The starting design is an antibody Fv modelled against the ribosomal silencing factor RsfS from Chloroflexota. The structures and outcomes here are all computed predictions, and none has been tested by experiment.

Target: MNFKGSIISIETARSVIDVASEGQASDIVLIDVSNVSDYCDHLIIMTADNNRQIDNLAKKIKEIMWVRGAPIRHIEGEPESGWVLLDQGNLVTHIFSEEKRSMYDLDELWNTGVALVRIQ

Starting design: VH: QVKLVQSGAEVKKPGASVKVSCKASGYTITSGRIAWVRQAPGQGLEWIGEIRPKHDVTNYAQKFQGRATMTADTSTSTVYMELSSLRSEDTAVYYCARLSYPGFALAVWGQGTTVTVSS VL: DIQMTQSPSSLSASVGDRVTITCQASQDIKFKLNWYQQKPGKAPKLLIYYTDNLESGVPSRFSGSGSGTDYTFTISSLQPEDIATYYCQQSRSLPYTFGGGTKVEIK

This is the structural model for those sequences.
């Protein structure tokens, strides 16, 4: 997909949150990082219980984003590693196992961002 | 597909300056950072600095502060690194590379530009 | 600046051998450690980022591990095409410094 200049709306970003919540991801956050990041405007970070759930979440998010006209540009990582990144340009979504989320501590990395959504 | 293509080899005298270009394709250069790394003959990799085109910010390793200048031209998708007051020790292959999020690893490299400084 | 001490500087091993390269950072780099392969006359190629994540298309015989200041790169079964120089790099704090490199040869 060579979609250039697409801006993912906040409403479209919130639909990722809805998919994550329905898929029983935990500790879901949406962060505005537009003032501090070179790579995106918004980050979504969530925790999955196991590798199968990571895979399912990634597939569901990919499906809904394609339907909404905001296809995933790039997928990084593998569900078996405990970390998958979905890159949509101005929106980036991280799906972690609990272990990998604690290890990489991206919440601390972006603590100067503005949290817009937090779900247990 | 992200690609970085650099300008051709340069031969310079001591005291001169060199400006190496790095043209990006397959992405918008305001998305991410471009680093410059050099490698002298038979030696390891040496970080020079980075440019953050979105924020118009540069950062140089202390060794190169005052001699290196990085700029970006978003209209041509090109980043430049200029090194002034060249010495024979600056003879090296100069690479540009794109830093990837989230590890800030150098995932995409240019082909390298050989700069030879000789009297 | 964070100094990266990479060892050994060179090694020679047989096809099928397990090869281990280490990097020690002068301070905690919080898993922000990357590994590169460089063949003569070529640009470096990213193999592993963030300690243990394989870049797409990198064979599974390559792996990374570590924490804090001590990191390890492993080739589980050395192949002829793995002849190269390997570099670690920290991306915790600018400047993102490299280790001195490890030249790997087949004996």
């Amino acid at each position: 997909m060579n979609f250039k200049g697409s801006i993912i709306s906040i409403e479209t970003a919130r639909s990722v949150i809805d998919v994550a919540s329905e898929g029983q991801a935990s500790d879901i956050v949406l962060i505005d990082v537009s003032n501090v990041s070179d790579y995106c405007d918004h980050l979504i970070i969530m925790t999955a219980d196991n590798n199968r759930q990571i895979d399912n979440l990634a597939k569901k998010i990919k499906e809904i984003m394609w339907v909404r006209g905001a296809p995933i540009r790039h997928i990084e990582g593998e569900p078996e590693s405990g970390w998958v990144l979905l890159d949509q340009g101005n929106l980036v979504t991280h799906i972690f196992s609990e272990e990998k989320r604690s290890m990489y501590d991206l919440d601390e990395l972006w603590n100067t961002g503005v949290a817009l959504v937090r779900i247990q | 597909q992200v690609k970085l293509v650099q300008s051709g080899a340069e031969v310079k005298k001591p005291g001169a300056s060199v400006k190496v270009s790095c043209k990006a394709s397959g992405y918008t250069i305001t998305s991410g950072r471009i680093a410059w790394v050099r490698q002298a003959p038979g030696q390891g990799l040496e970080w020079i600095g980075e440019i953050r085109p979105k924020h118009d910010v540069t950062n140089y390793a202390q060794k190169f502060q005052g001699r290196a200048t990085m700029t970006a031209d978003t209209s041509t998708s090109t980043v430049y690194m200029e090194l002034s007051s060249l010495r024979s020790e600056d003879t090296a292959v100069y690479y540009c590379a794109r830093l990837s999020y989230p590890g800030f690893a150098l995932a995409v490299w240019g082909q390298g530009t050989t700069v030879t400084v000789s009297s | 600046d964070i100094q990266m001490t990479q060892s050994p500087s060179s090694l020679s091993a047989s096809v099928g051998d397990r090869v281990t390269i280490t990097c020690q950072a002068s301070q905690d780099i919080k898993f922000k450690l990357n590994w590169y392969q460089q063949k003569p006359g070529k640009a470096p190629k990213l193999l592993i980022y963030y300690t243990d994540n394989l870049e797409s298309g990198v064979p599974s015989r390559f792996s990374g591990s570590g924490s804090g200041t001590d990191y390890t790169f492993t080739i589980s079964s050395l192949q002829p095409e793995d002849i190269a120089t390997y570099y670690c790099q920290q991306s915790r704090s600018l400047p993102y410094t490299f280790g001195g490199g490890t030249k790997v040869e087949i004996k």

Numbering is sequential along each chain. Heavy CDR-H1 and CDR-H2 surround the target's S34–D41 loop, where heavy R33 and R52 form salt bridges with D38, and heavy K54 with D41. CDR-H3 lies against target Y39 and the strand residues W83, L85 and H94. The light chain meets the helix bearing target K100, M103 and Y104.

## Round 1: heavy F104K

Heavy F104K brings a large predicted loss. The phenylalanine, in CDR-H3, packs against target Y39, whereas the lysine variant cannot be placed with confidence. A flexible, charged side chain is probably a poor substitute for an aromatic face.

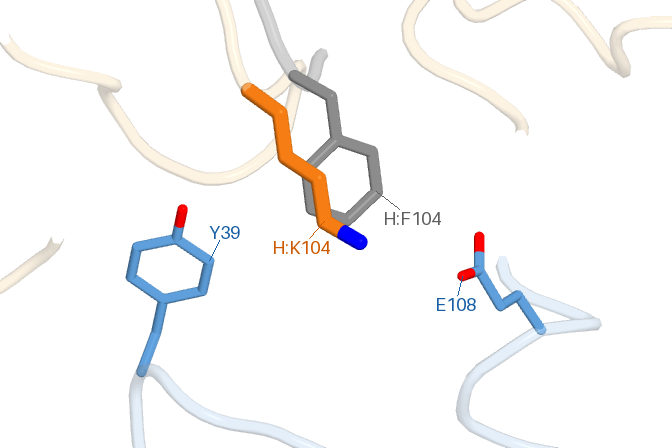
Heavy F104K near target Y39 and E108, with the old side chain gray, the new one orange and target residues blue. Dashes in these pictures mark polar contacts in a single prediction; only those that persist from model to model count as bonds in the text.

## Round 2: heavy R52H

Heavy R52H is predicted to destabilize the complex severely. The CDR-H2 arginine lies against target D38 and pairs with its charge. Histidine, shorter and mostly neutral, is unlikely to do the same, and no reliable pose emerges.

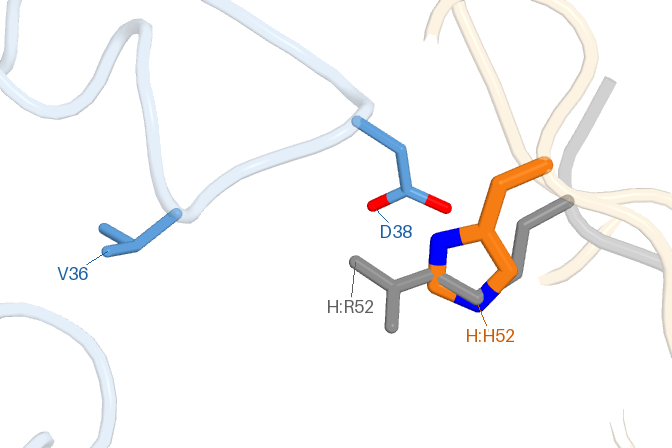
Heavy R52H with target V36 and D38.

## Round 3: heavy K54R, light D52W

With heavy K54R and light D52W, the modelled interface improves. In CDR-H2, arginine keeps the lysine's salt bridge to target D41 and hydrogen bond to the S37 backbone, while adding a bond to the C40 backbone and packing on D38. Neighboring heavy H55 gives up a hydrogen bond to D38 and settles against N35.

In CDR-L2, tryptophan trades the aspartate's salt bridge with target K100 and hydrogen bond with Y104 for packing across K100, M103 and Y104. Either change could explain the gain, and both enter the incumbent, the best design so far.

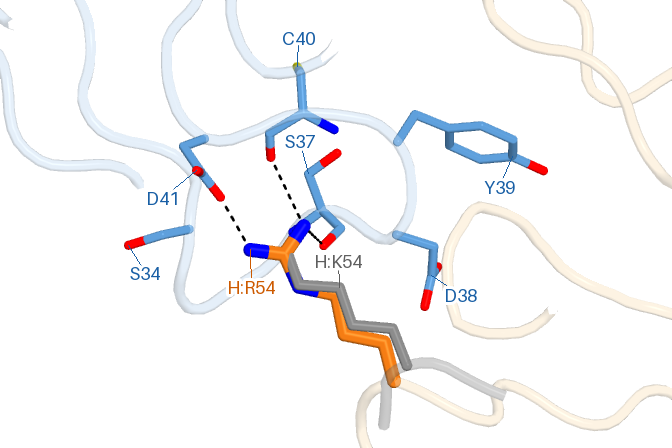
Heavy K54R with target S34 and S37 through D41.

## Round 4: heavy R33Y/light Y49A

Combining heavy R33Y with light Y49A is predicted to impair binding sharply. Tyrosine cannot replace the CDR-H1 arginine's salt bridge to target D38. Alanine removes a framework tyrosine that hydrogen-bonds to target E76 and rests on W83. The resulting pose is uncertain, and either mutation could be responsible.

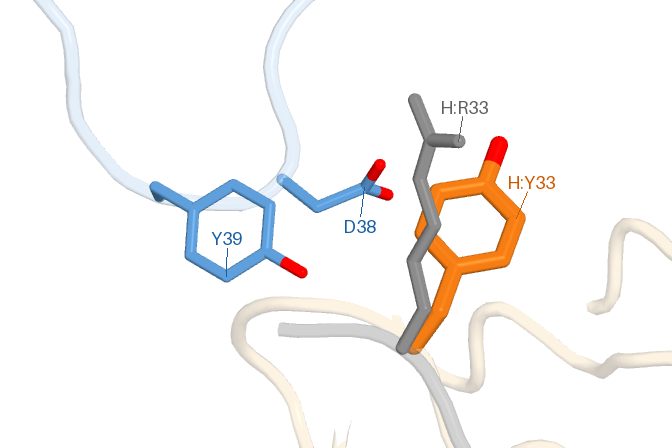
Heavy R33Y, laid onto the incumbent's pose, with target D38 and Y39.

## Round 5: heavy H55F

Heavy H55F yields a predicted gain. The CDR-H2 histidine packs on target N35 and S37 and hydrogen-bonds to the S37 backbone. Phenylalanine forgoes that bond but covers N35, V36, S37 and D38. Even on this polar loop, broader packing seems to outweigh the hydrogen bond. F55 joins the incumbent.

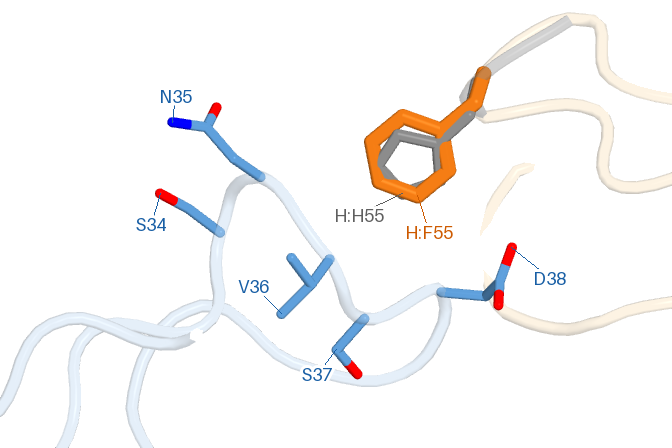
Heavy H55F along target S34 through D38.

## Round 6: heavy R52Q/F55S

The modelled interface deteriorates badly with heavy R52Q/F55S. In the incumbent, heavy R52 both pairs with target D38 and hydrogen-bonds to the V36 backbone. Glutamine lacks its charge, and serine is too small to cover the loop as heavy F55 does. Both plausibly contribute, though the variant has no dependable pose to inspect.

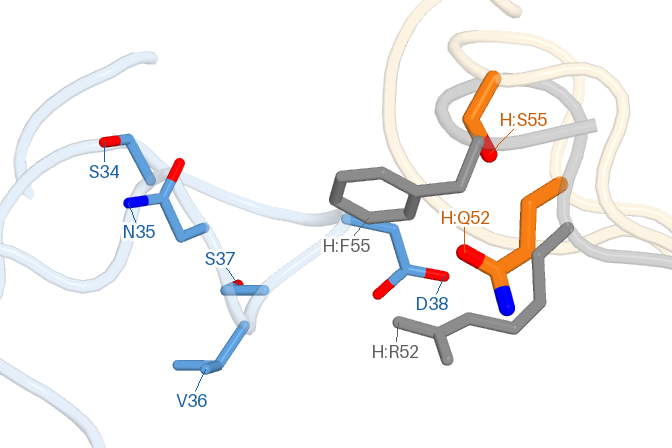
Heavy R52Q/F55S with target S34 through D38.

## Round 7: heavy R33S/light W52Y

Heavy R33S with light W52Y gives a large predicted loss. Serine hydrogen-bonds to target D38, but the arginine's salt bridge, packing and bond to Y39 are gone. The light-chain tyrosine packs only on target M103, where tryptophan also reaches K100 and Y104. Both sites lose contacts, so the cost cannot be assigned to one.

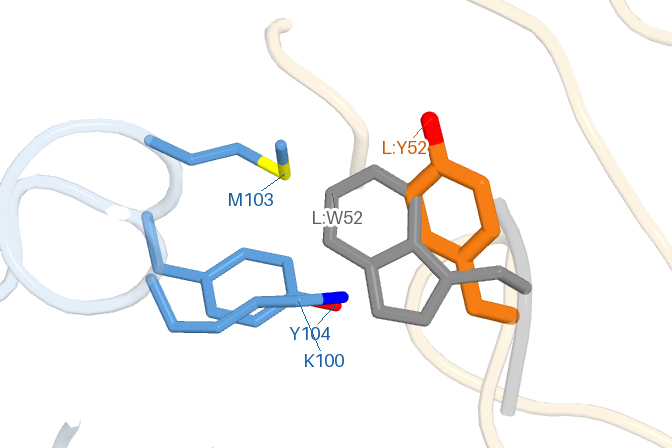
Light W52Y with target K100, M103 and Y104.

## Round 8: heavy L99N/light N53K

Together, heavy L99N and light N53K are predicted to destabilize the complex greatly. Heavy position 99, in CDR-H3, keeps its backbone hydrogen bond to target Y39. In CDR-L2, lysine drops the asparagine's bond to target Y104, instead packing on W83 and bonding to its backbone. These contacts do not readily explain so large a loss.

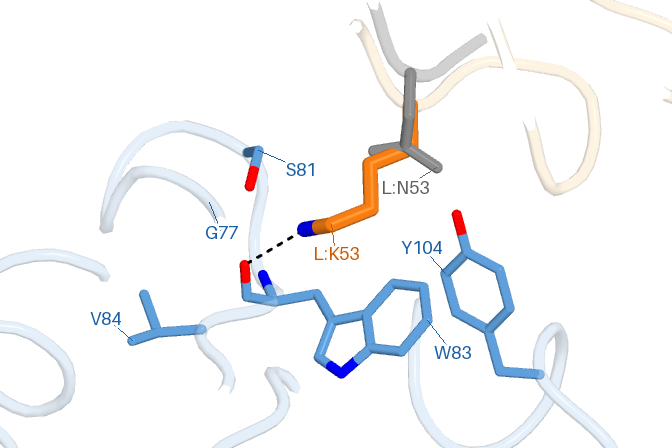
Light N53K with target G77, S81, W83, V84 and Y104.

## Round 9: heavy S31N/F55L

For heavy S31N/F55L, the predicted loss is large. Position 31, in CDR-H1, only grazes the target with either side chain. Leucine at 55 packs on target D38 alone, leaving N35 through S37. Nearby, heavy R33 loses its salt bridge to D38, and heavy R52 and R54 lose bonds to the V36 and C40 backbones. The phenylalanine may help seat its neighbors, although an effect of S31N cannot be excluded.

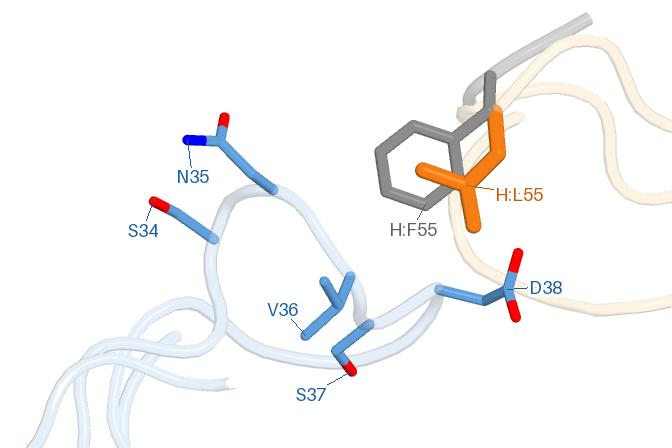
Heavy F55L with target S34 through D38.

## Round 10: heavy R54K

Heavy R54K leaves predicted binding essentially unchanged. Lysine preserves the salt bridge to target D41 and the bond to the S37 backbone, and bonds to the S34 backbone in place of C40. Either long, positive side chain appears to serve, which suggests that light D52W supplied much of the gain in round 3. The incumbent keeps R54.

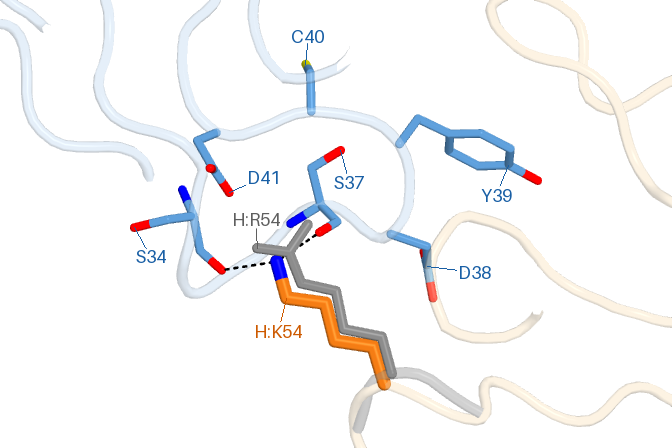
Heavy R54K with target S34 and S37 through D41.

## Round 11: heavy Y101F/F104I

Heavy Y101F/F104I is predicted to impair binding severely. In the incumbent's CDR-H3, Y101 nestles among target Y39, L85, H94 and W110, hydrogen-bonding to the last two. Phenylalanine lacks its hydroxyl, while isoleucine at 104 removes the ring that meets Y39. Staying hydrophobic is apparently not enough, but with the pose unresolved, neither mutation can be singled out.

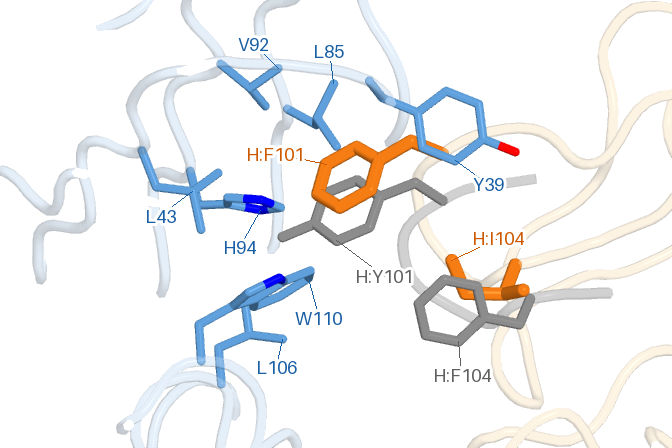
Heavy Y101F/F104I with target Y39, L43, L85, V92, H94, L106 and W110.

## Round 12: light F31D/Y50V

Light F31D/Y50V makes the modelled interface deteriorate markedly. F31, in CDR-L1, rests on target M103, and Y50, in CDR-L2, packs on Y104 and hydrogen-bonds to its backbone. A charged aspartate and a short valine probably both suit this nonpolar patch poorly. No convincing pose is found.

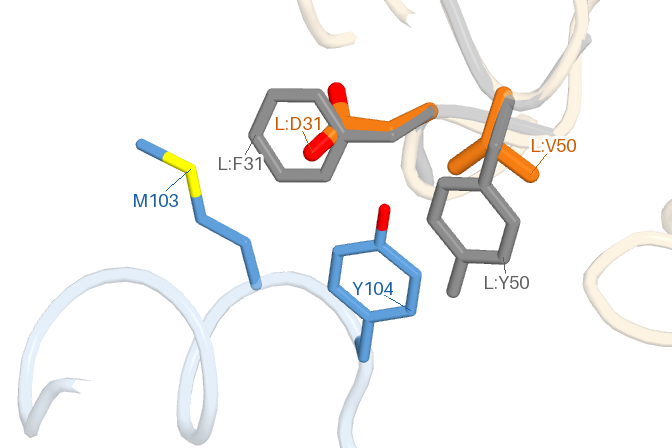
Light F31D/Y50V, laid onto the incumbent's pose, with target M103 and Y104.

## Round 13: heavy L99K

A large predicted loss follows heavy L99K. The leucine bonds to target Y39 through its backbone, which lysine shares, so the contacts do not explain why the variant lacks a trustworthy pose. The leucine side chain may help support CDR-H3.

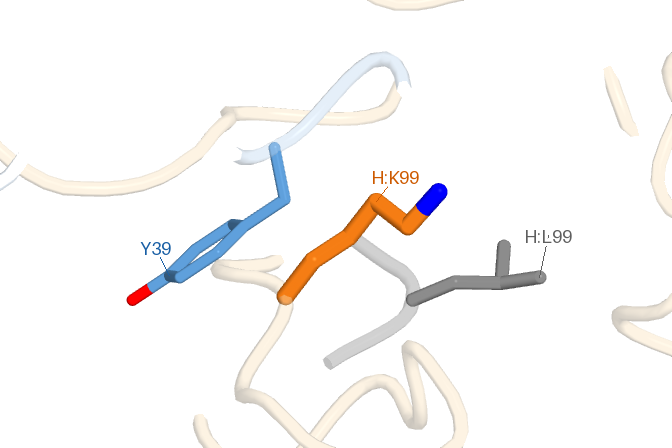
Heavy L99K with target Y39.

## Round 14: heavy R54N

Heavy R54N is predicted to destabilize the complex strongly. Asparagine, short and neutral, cannot form the salt bridge to target D41, and the Fv's placement becomes uncertain. Since both lysine and arginine are accepted here, charge and reach are the likely requirements.

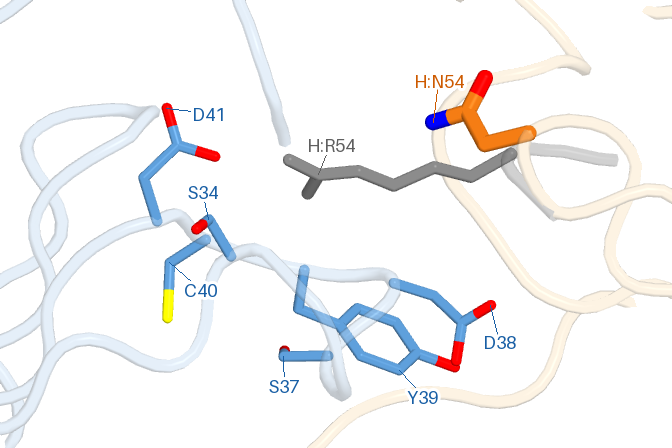
Heavy R54N, laid onto the incumbent's pose, with target S34 and S37 through D41.

## Round 15: heavy L99F/light F31L

Pairing heavy L99F with light F31L produces a steep predicted loss. A bulkier ring may crowd CDR-H3 where it bonds to target Y39, while leucine may cover target M103 less well than phenylalanine. Without a credible pose, both remain conjectures.

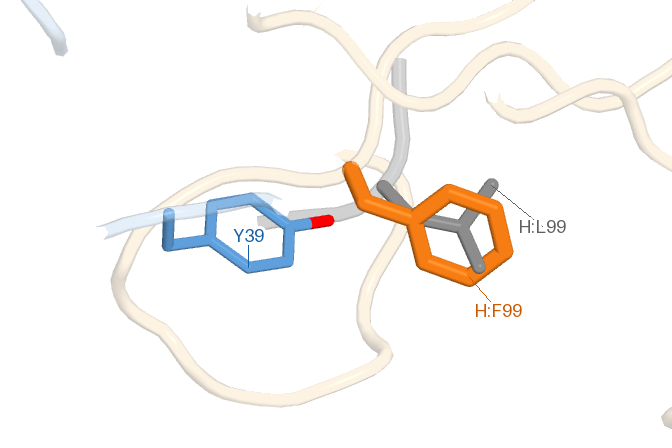
Heavy L99F, laid onto the incumbent's pose, with target Y39.

## Round 16: heavy R52G

With heavy R52G, the modelled interface deteriorates drastically. Glycine has no side chain to pair with target D38 or reach the V36 backbone, and the model finds no clear placement. As with histidine, losing the long, charged arginine is the likely cause.

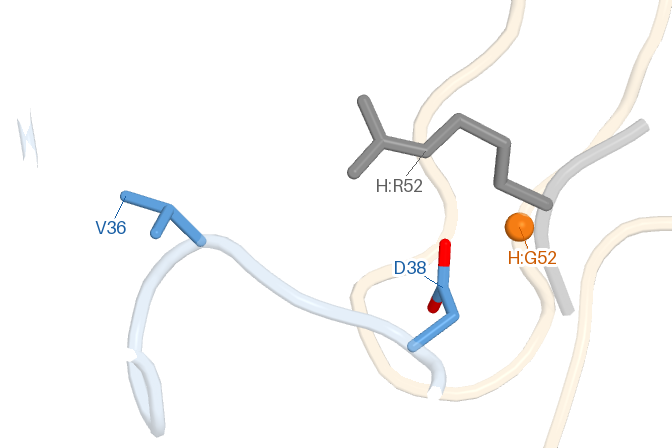
Heavy R52G with target V36 and D38.

## Round 17: heavy G32V/R52Y

Heavy G32V/R52Y is predicted to impair binding greatly. G32, in CDR-H1, makes a backbone-to-backbone hydrogen bond with target D38, a close approach that valine could obstruct. Tyrosine at 52 offers bulk but no charge for D38. The pose is unreliable and the effects are inseparable, though the result matches the other replacements of heavy R52.

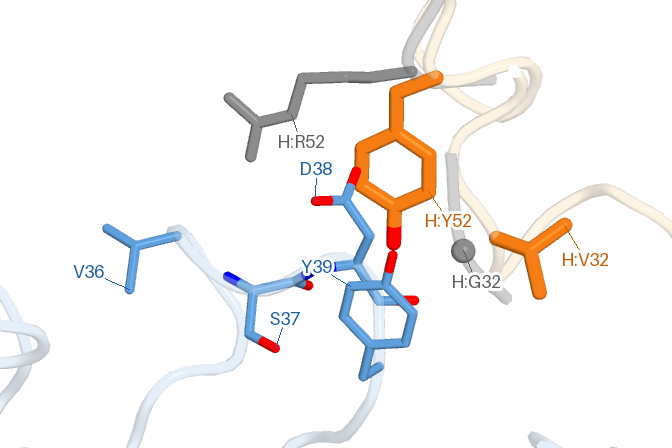
Heavy G32V/R52Y, laid onto the incumbent's pose, with target V36 through Y39.

## The final design

The best design is the incumbent from round 5, carrying heavy K54R/H55F and light D52W. It shows a large predicted gain over the start, and its interface is modelled with confidence.

Final design: VH: QVKLVQSGAEVKKPGASVKVSCKASGYTITSGRIAWVRQAPGQGLEWIGEIRPRFDVTNYAQKFQGRATMTADTSTSTVYMELSSLRSEDTAVYYCARLSYPGFALAVWGQGTTVTVSS VL: DIQMTQSPSSLSASVGDRVTITCQASQDIKFKLNWYQQKPGKAPKLLIYYTWNLESGVPSRFSGSGSGTDYTFTISSLQPEDIATYYCQQSRSLPYTFGGGTKVEIK

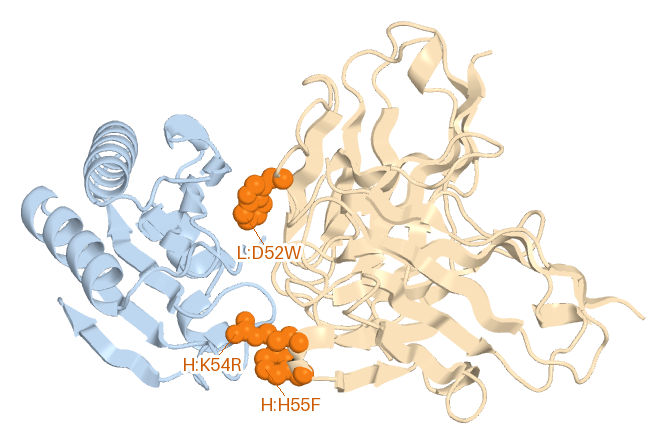
The whole final complex, with the target pale blue, the binder pale orange and side chains that differ from the start as orange spheres.

## What the target wants

The predictions favor long, positive side chains facing the target's acidic loop: arginine at heavy 52 for D38, and arginine or lysine at heavy 54 for D41. Heavy R33 probably belongs with them, though it is only changed in pairs. Phenylalanine at heavy 55 is favored for covering the same loop.

Elsewhere, the models favor aromatic packing, with heavy F104 on target Y39 and probably light W52 across K100, M103 and Y104. Heavy L99 is best retained. On the weaker evidence of paired mutations, so are heavy G32 and Y101 and light F31, Y49, Y50 and N53.

The predictions argue against removing the positive charges around target D38 and D41, putting lysine at heavy 99 or 104, and shrinking the aromatic side chains that cover the target.